# Substitutions in a minibinder against a Massilia H-NS-like protein

The target is a DNA-binding protein H-NS-like C-terminal domain-containing protein from Massilia.

Target sequence: MANIDLSGYNLAELKGLQFDIEKEIKNRQQQDVKKAREQILEIAQNMGISVEELLAKGTGKSKKAGGGAKVNPQYHNPADNSQTWTGRGRQPKWVVEALGKGKSLDDLRI

Starting 71-residue minibinder: SRERIIDILVSLFIALLEFEEEEEAEAAARARGGKGSSRSARLRERQRREQFIAEIIRRLRKFIKLMKASQ

Backbone model:
Amino acid sequence: MANIDLSGYNLAELKGLQFDIEKEIKNRQQQDVKKAREQILEIAQNMGISVEELLAKGTGKSKKAGGGAKVNPQYHNPADNSQTWTGRGRQPKWVVEALGKGKSLDDLRI
Amino acid sequence: SRERIIDILVSLFIALLEFEEEEEAEAAARARGGKGSSRSARLRERQRREQFIAEIIRRLRKFIKLMKASQ
Repeated sequence: MANIDLSGYNLAELKGLQFDIEKEIKNRQQQDVKKAREQILEIAQNMGISVEELLAKGTGKSKKAGGGAKVNPQYHNPADNSQTWTGRGRQPKWVVEALGKGKSLDDLRI
Repeated sequence: SRERIIDILVSLFIALLEFEEEEEAEAAARARGGKGSSRSARLRERQRREQFIAEIIRRLRKFIKLMKASQ
């Protein structure tokens, strides 16, 4: 391994080198992540598992019990059936707007 | 079992998606005019990234061994 002589650089130059080294380390780490992603997708392809199937199982698997009430939304927008909400977390804009028009959460309940 | 292999594959894939989301959020915050981060913030980000990458590689290697043993 070659010895790098740092004694010829002033402090500003050393800080610049530190920044460049950290940036290169980050780039190489990102390459490792990309390679891992590619290996995972390659294995999935060999098993006949699509990316869509991986995503579907992952979103379902994020639940502790893996099913039940966690996958069913409790509220929907009567004006747009594609807009649903589980009742947990931050209220979506359509919920806030409906409440502002005088509707209640019970009015939105599925 | 094939179901266990699929569960591991899904877990690894989701972990990678979460990492990419965090990296995109960091990039978006920097683009919105984030000033230079503090030394402690840069250290925490580097440690988190290093720990995550090491964990993913470890889990991937373990999974590959499982795949070979199942053949």

The site is mostly helical, running from a polar stretch around target Glu22, Lys26 and Gln29 to a largely hydrophobic surface between Val33 and Leu55, interrupted by charged residues such as Arg37. Two binder helices lie against it. All structures and outcomes here come from a model, with nothing measured in the laboratory.

Each mutant is made from and compared with the incumbent, the best design so far. Substitutions are always in the binder.

## E20Y

Problem: What happens when tyrosine replaces this helix 1 glutamate?

Solution: Predicted binding is reduced. Binder Glu20 forms a salt bridge with target Arg37, which uncharged tyrosine cannot reproduce. That may explain why the mutant has no reliable pose.

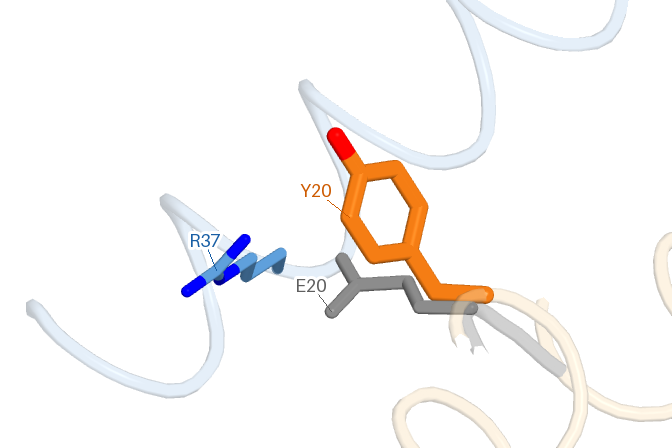
E20Y near target Arg37, with the old side chain gray, the new one orange and the target blue. Each close-up shows one of several predicted models, with close polar atoms joined by dashes; the text counts only contacts that most of the models share.

## R49M/E50Q

Problem: How does neutralizing two neighbors on helix 2 affect binding?

Solution: It is predicted to be deleterious. Binder Arg49 sits near the similarly charged target Lys26, and Glu50 grazes target Gln29. The mutant cannot be placed confidently, and neither substitution can be singled out from this pair.

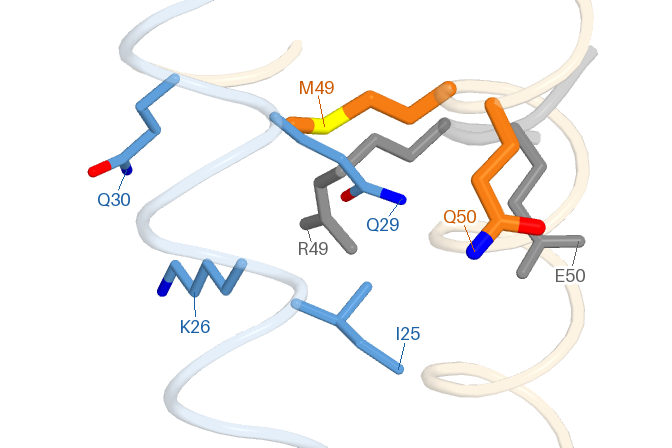
R49M/E50Q with target Ile25, Lys26, Gln29 and Gln30.

## E23K/I56K/L60Q/F63I

Problem: What follows from these substitutions across both helices?

Solution: The mutant is less likely to bind, by the model, and its pose is uncertain. Binder Glu23 and Ile56 have little target contact, whereas Leu60 rests against target Ala36, Gln39 and Ile40, and Phe63 against target Ile43. Disturbing this largely nonpolar packing is one possible cause.

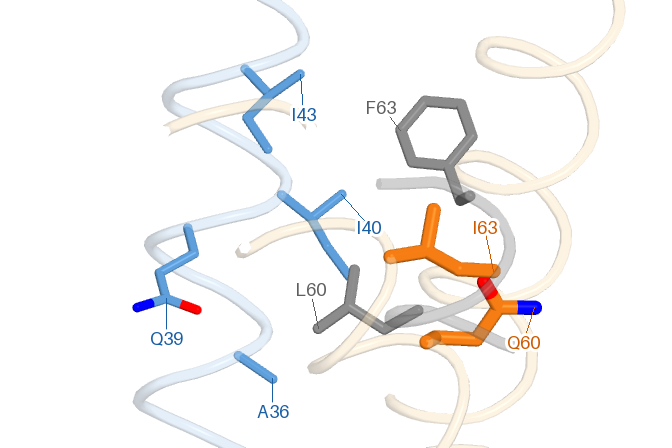
L60Q/F63I with target Ala36, Gln39, Ile40 and Ile43.

## L16R

Problem: How does arginine fare in place of this helix 1 leucine?

Solution: It is predicted to impair binding. Binder Leu16 nestles against target Ala36, Arg37 and Ile40, while the mutant finds no dependable pose. Losing leucine's hydrophobic fit probably matters, and a positive charge beside target Arg37 may add repulsion.

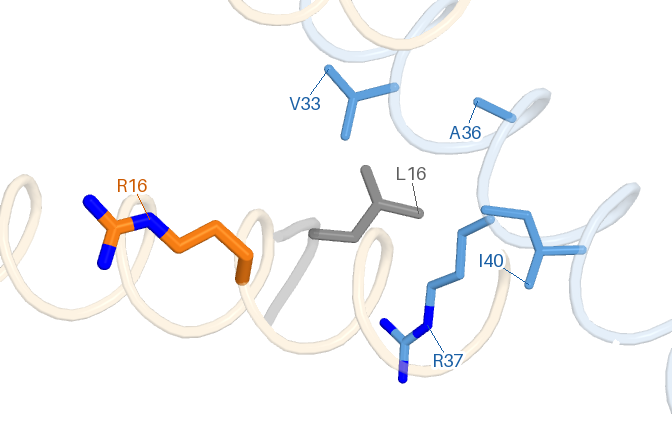
L16R with target Val33, Ala36, Arg37 and Ile40.

## E50R/F63E

Problem: What if helix 2 has one charge reversed and another added?

Solution: Predicted binding falls, and the model cannot settle on a complex. Binder Glu50 only brushes target Gln29, but Phe63 covers target Ile43. Glutamate would suit that nonpolar neighbor poorly, though either substitution could be responsible.

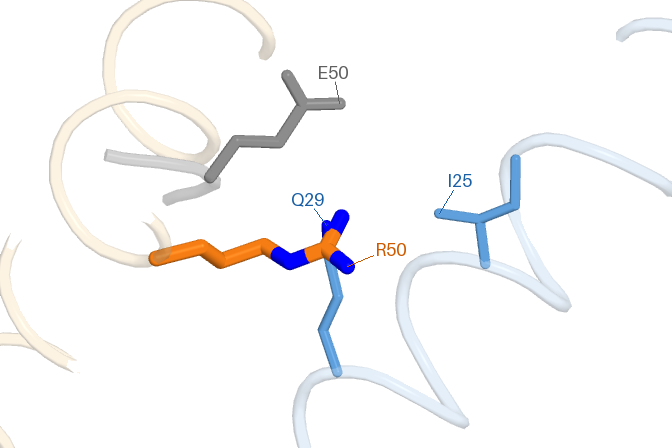
E50R with target Ile25 and Gln29.

## E50Q

Problem: What does glutamine at position 50 do alone?

Solution: It is predicted to improve binding, and the mutant becomes the incumbent. Binder Gln50 lightly touches target Ile25 as well as Gln29, and binder Ile64 gains packing against target Ile43. A neutral amide may suit this spot better than an acid. The result also implicates R49M in the earlier pair.

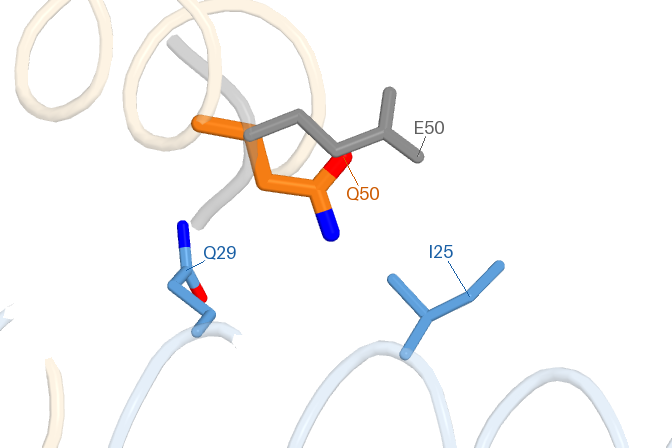
E50Q with target Ile25 and Gln29.

## L16A

Problem: What is the effect of shortening binder Leu16 to alanine?

Solution: Predicted binding is sharply reduced, with no trustworthy pose. A methyl group can hardly cover target Ala36, Arg37 and Ile40 as leucine does. Together with L16R, this suggests a need for nonpolar bulk.

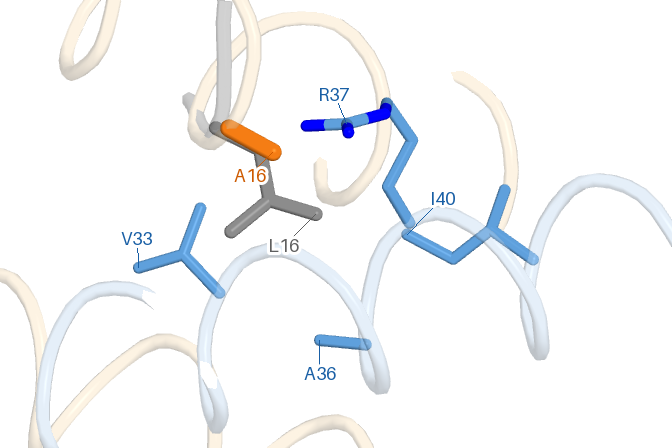
L16A with target Val33, Ala36, Arg37 and Ile40.

## D7E/R46I

Problem: How does a longer acid on helix 1 combine with isoleucine on helix 2?

Solution: The pair is predicted to be beneficial and is carried forward. Neither original residue contacts the target steadily, nor does Glu7. Binder Ile46, however, lies against target Glu22 and Ile25, and its backbone hydrogen-bonds to target Gln29.

The pose shifts, bringing binder Arg42 onto target Phe19 and into a salt bridge with target Glu22, while some packing farther along helix 2 is lost. The contacts point toward R46I, but it is not tested alone.

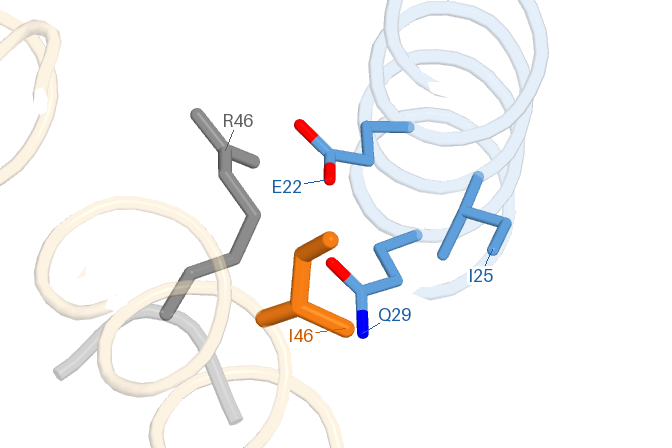
R46I with target Glu22, Ile25 and Gln29.

## F13L

Problem: What happens when this helix 1 aromatic ring gives way to leucine?

Solution: By the model, the mutant is less likely to bind. Binder Phe13 meets target Ile40, Leu41, Leu54 and Leu55. Leu13 misses target Leu55, and binder Leu9, Leu16 and Glu20 also lose some packing. In this background, those losses seem to outweigh gains elsewhere.

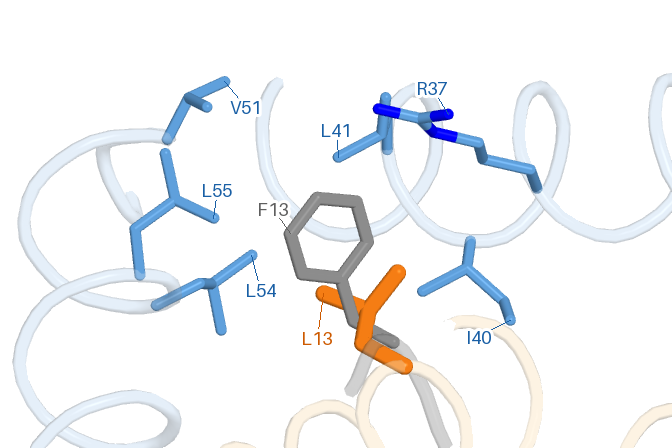
F13L with target Ile40, Leu41, Leu54 and Leu55.

## V10G

Problem: What comes of removing this helix 1 side chain?

Solution: Predicted binding is improved, so V10G joins the incumbent. Binder Val10 leans on target Lys57, whereas Gly10 just skims target Leu54 and Gly58. Binder Arg2 gains a salt bridge to target Glu53, which binder Ile6 now also touches, although other contacts disappear. Glycine usually destabilizes helices, but here the freed space may let its neighbors settle better.

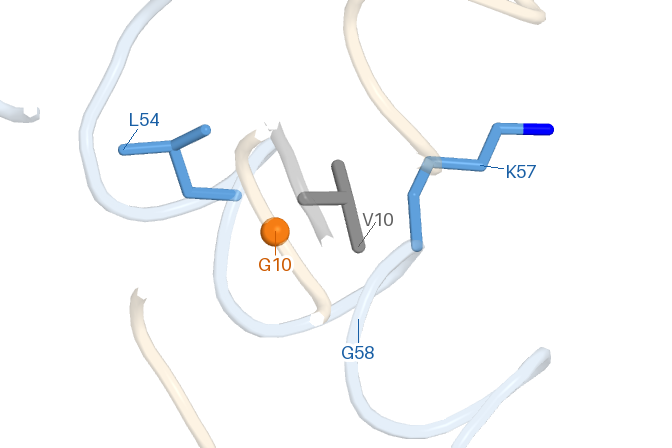
V10G with target Leu54, Lys57 and Gly58.

## L9F

Problem: How does a larger hydrophobic residue fare at neighboring position 9?

Solution: The substitution is predicted to be deleterious. Binder Leu9 and Phe9 both contact target Ile40 and Ile43, so the contacts leave the decline unexplained.

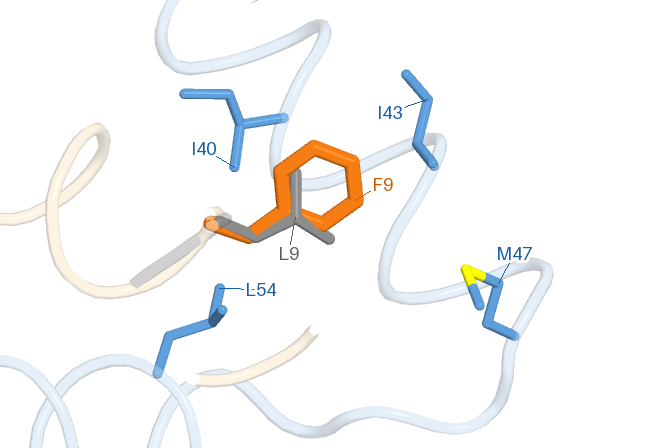
L9F with target Ile40, Ile43, Met47 and Leu54.

## F19E/E23D

Problem: What if helix 1 gains one acid and has another shortened?

Solution: Predicted binding is essentially unchanged, and the incumbent stays. Binder Glu19 touches target Val33 as Phe19 does, suggesting that the ring is dispensable here. Binder Asp23 sits against target Gln30, which Glu23 only grazes. Salt bridges appear elsewhere, but binder Arg49 loses packing with target Lys26.

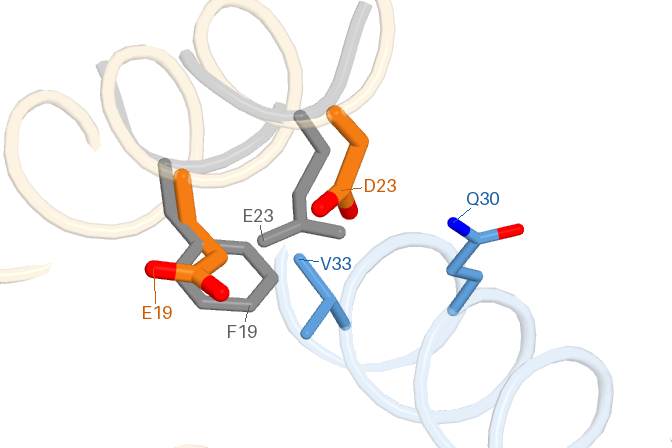
F19E/E23D with target Gln30 and Val33.

## E7R/R30W/R42Q/R49E

Problem: How does redistributing charge over both helices play out?

Solution: It is predicted to impair binding severely. Binder Arg7 remains peripheral, and Trp30 makes no lasting contact. Gln42 gives up the salt bridge to target Glu22 and the packing against target Phe19. Binder Glu49 pairs with target Lys26 and Arg90, but positions 49 and 50 lose their hydrogen bonds to target Gln29. The new salt bridges apparently cannot compensate, though no single cause is isolated.

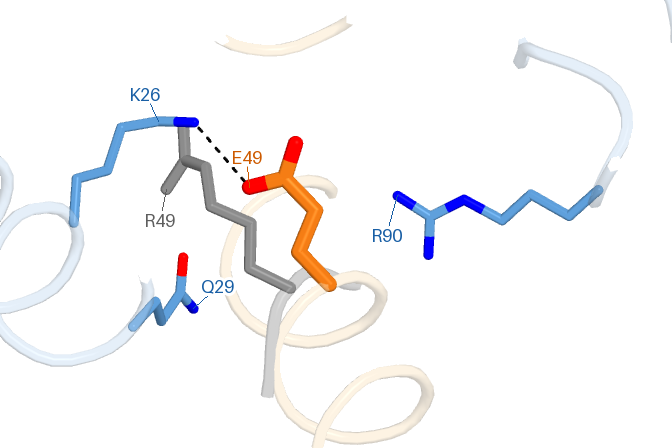
R49E with target Lys26, Gln29 and Arg90.

## I8Q

Problem: What does a polar side chain do at position 8 of helix 1?

Solution: It is predicted to be neutral and is not kept. Neither binder Ile8 nor Gln8 steadily touches the target, which probably explains the tolerance.

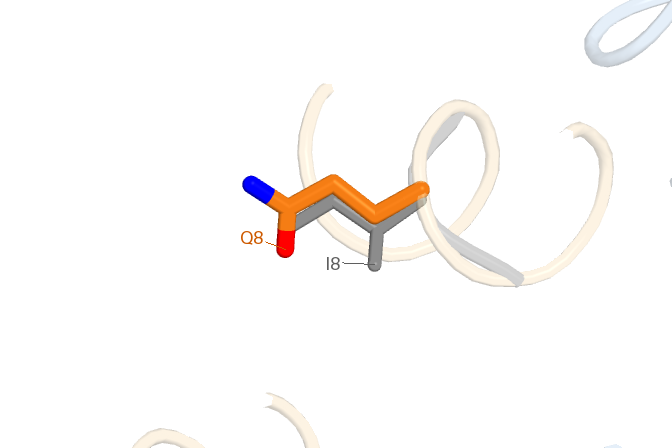
I8Q, with no target residue close enough to draw.

## L16R/I64L

Problem: How does arginine at position 16 fare alongside a conservative helix 2 substitution?

Solution: This mutant is far less likely to bind, by the model, and lacks a credible pose. In the incumbent, binder Leu16 contacts target Val33, Ala36 and Arg37, and Ile64 contacts target Ile43. Earlier single substitutions implicate the loss of Leu16, while the effect of I64L is unknown.

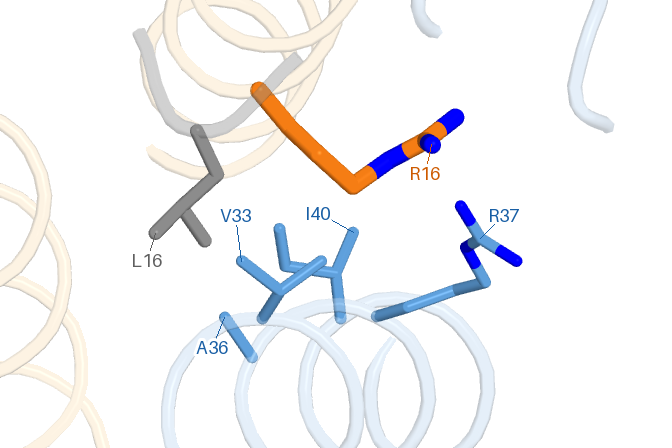
L16R with target Val33, Ala36, Arg37 and Ile40.

## L17V/R42Y/R49Y/L60N

Problem: What if two arginines become tyrosines and two leucines are replaced?

Solution: Predicted binding drops steeply, leaving the pose unresolved. Binder Leu17 is marginal, but Arg42 pairs with target Glu22, Arg49 hydrogen-bonds to target Gln29, and Leu60 rests on target Gln39 and Ile40. Tyrosine lacks arginine's charge and asparagine is polar, so several losses may combine.

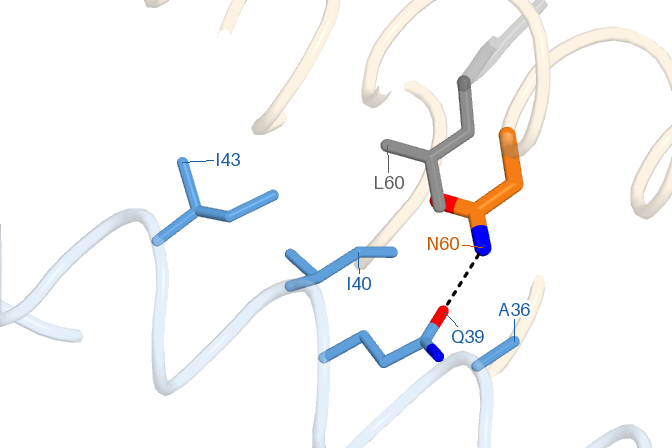
L60N with target Ala36, Gln39, Ile40 and Ile43.

## I5M/S11G/F13L/K62R

Problem: What happens when F13L comes with three other substitutions?

Solution: The set is predicted to improve binding and is adopted. Binder Met5 keeps the contact with target Met47, Gly11 still grazes target Gly58, and position 62 stays off the interface. Binder Leu13 retains target Arg37, Leu41, Leu54 and Leu55 but loses Ile40 and Val51.

Elsewhere, binder Arg39 gains a hydrogen bond to target Gln18 and a salt bridge to target Glu22, while binder Arg2 trades its salt bridge for a hydrogen bond to the backbone of target Met47. No substitution can take sole credit: the earlier cost of F13L may be outweighed or may depend on background.

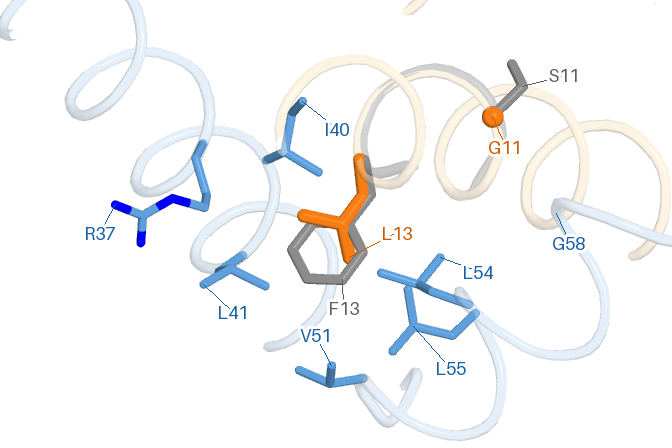
S11G/F13L with target Arg37, Leu41, Leu54, Leu55 and Gly58.

## What this target wants from a binder

The best design carries I5M/D7E/V10G/S11G/F13L/R46I/E50Q/K62R. It has a confidently modelled interface and is predicted to bind far better than the start.

Final sequence: SRERMIEILGGLLIALLEFEEEEEAEAAARARGGKGSSRSARLREIQRRQQFIAEIIRRLRRFIKLMKASQ

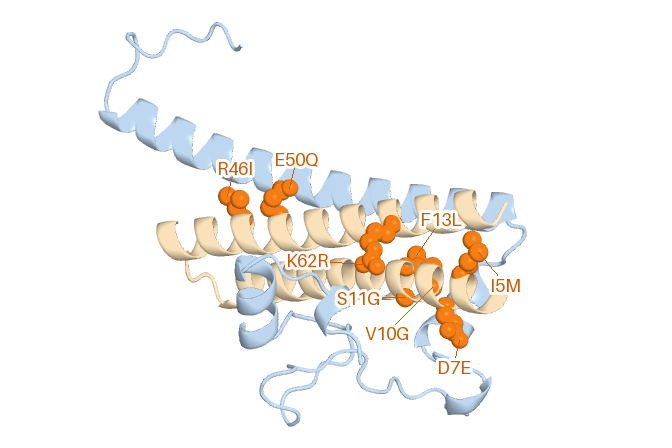
The final complex, with the target pale blue, the binder pale orange and side chains that differ from the start as orange spheres.

Against the target's hydrophobic surface, the predictions favor leucine at binder positions 9 and 16, a sizable nonpolar residue at 13, and glycine over valine at 10. Combined substitutions suggest keeping binder Leu60 too. They also favor an acid at binder position 20, opposite target Arg37.

Along the polar stretch, the model prefers binder Gln50 beside target Gln29 and, on evidence from combined substitutions, binder Ile46 against target Ile25, Arg42 paired with target Glu22, and Arg49 bonded to target Gln29.

The predictions argue against shrinking or charging binder Leu16, placing phenylalanine at 9, or making 60 and 63 polar. They also caution against replacing binder Arg49 merely because target Lys26 is near, since its other contacts may be worth more than the repulsion costs.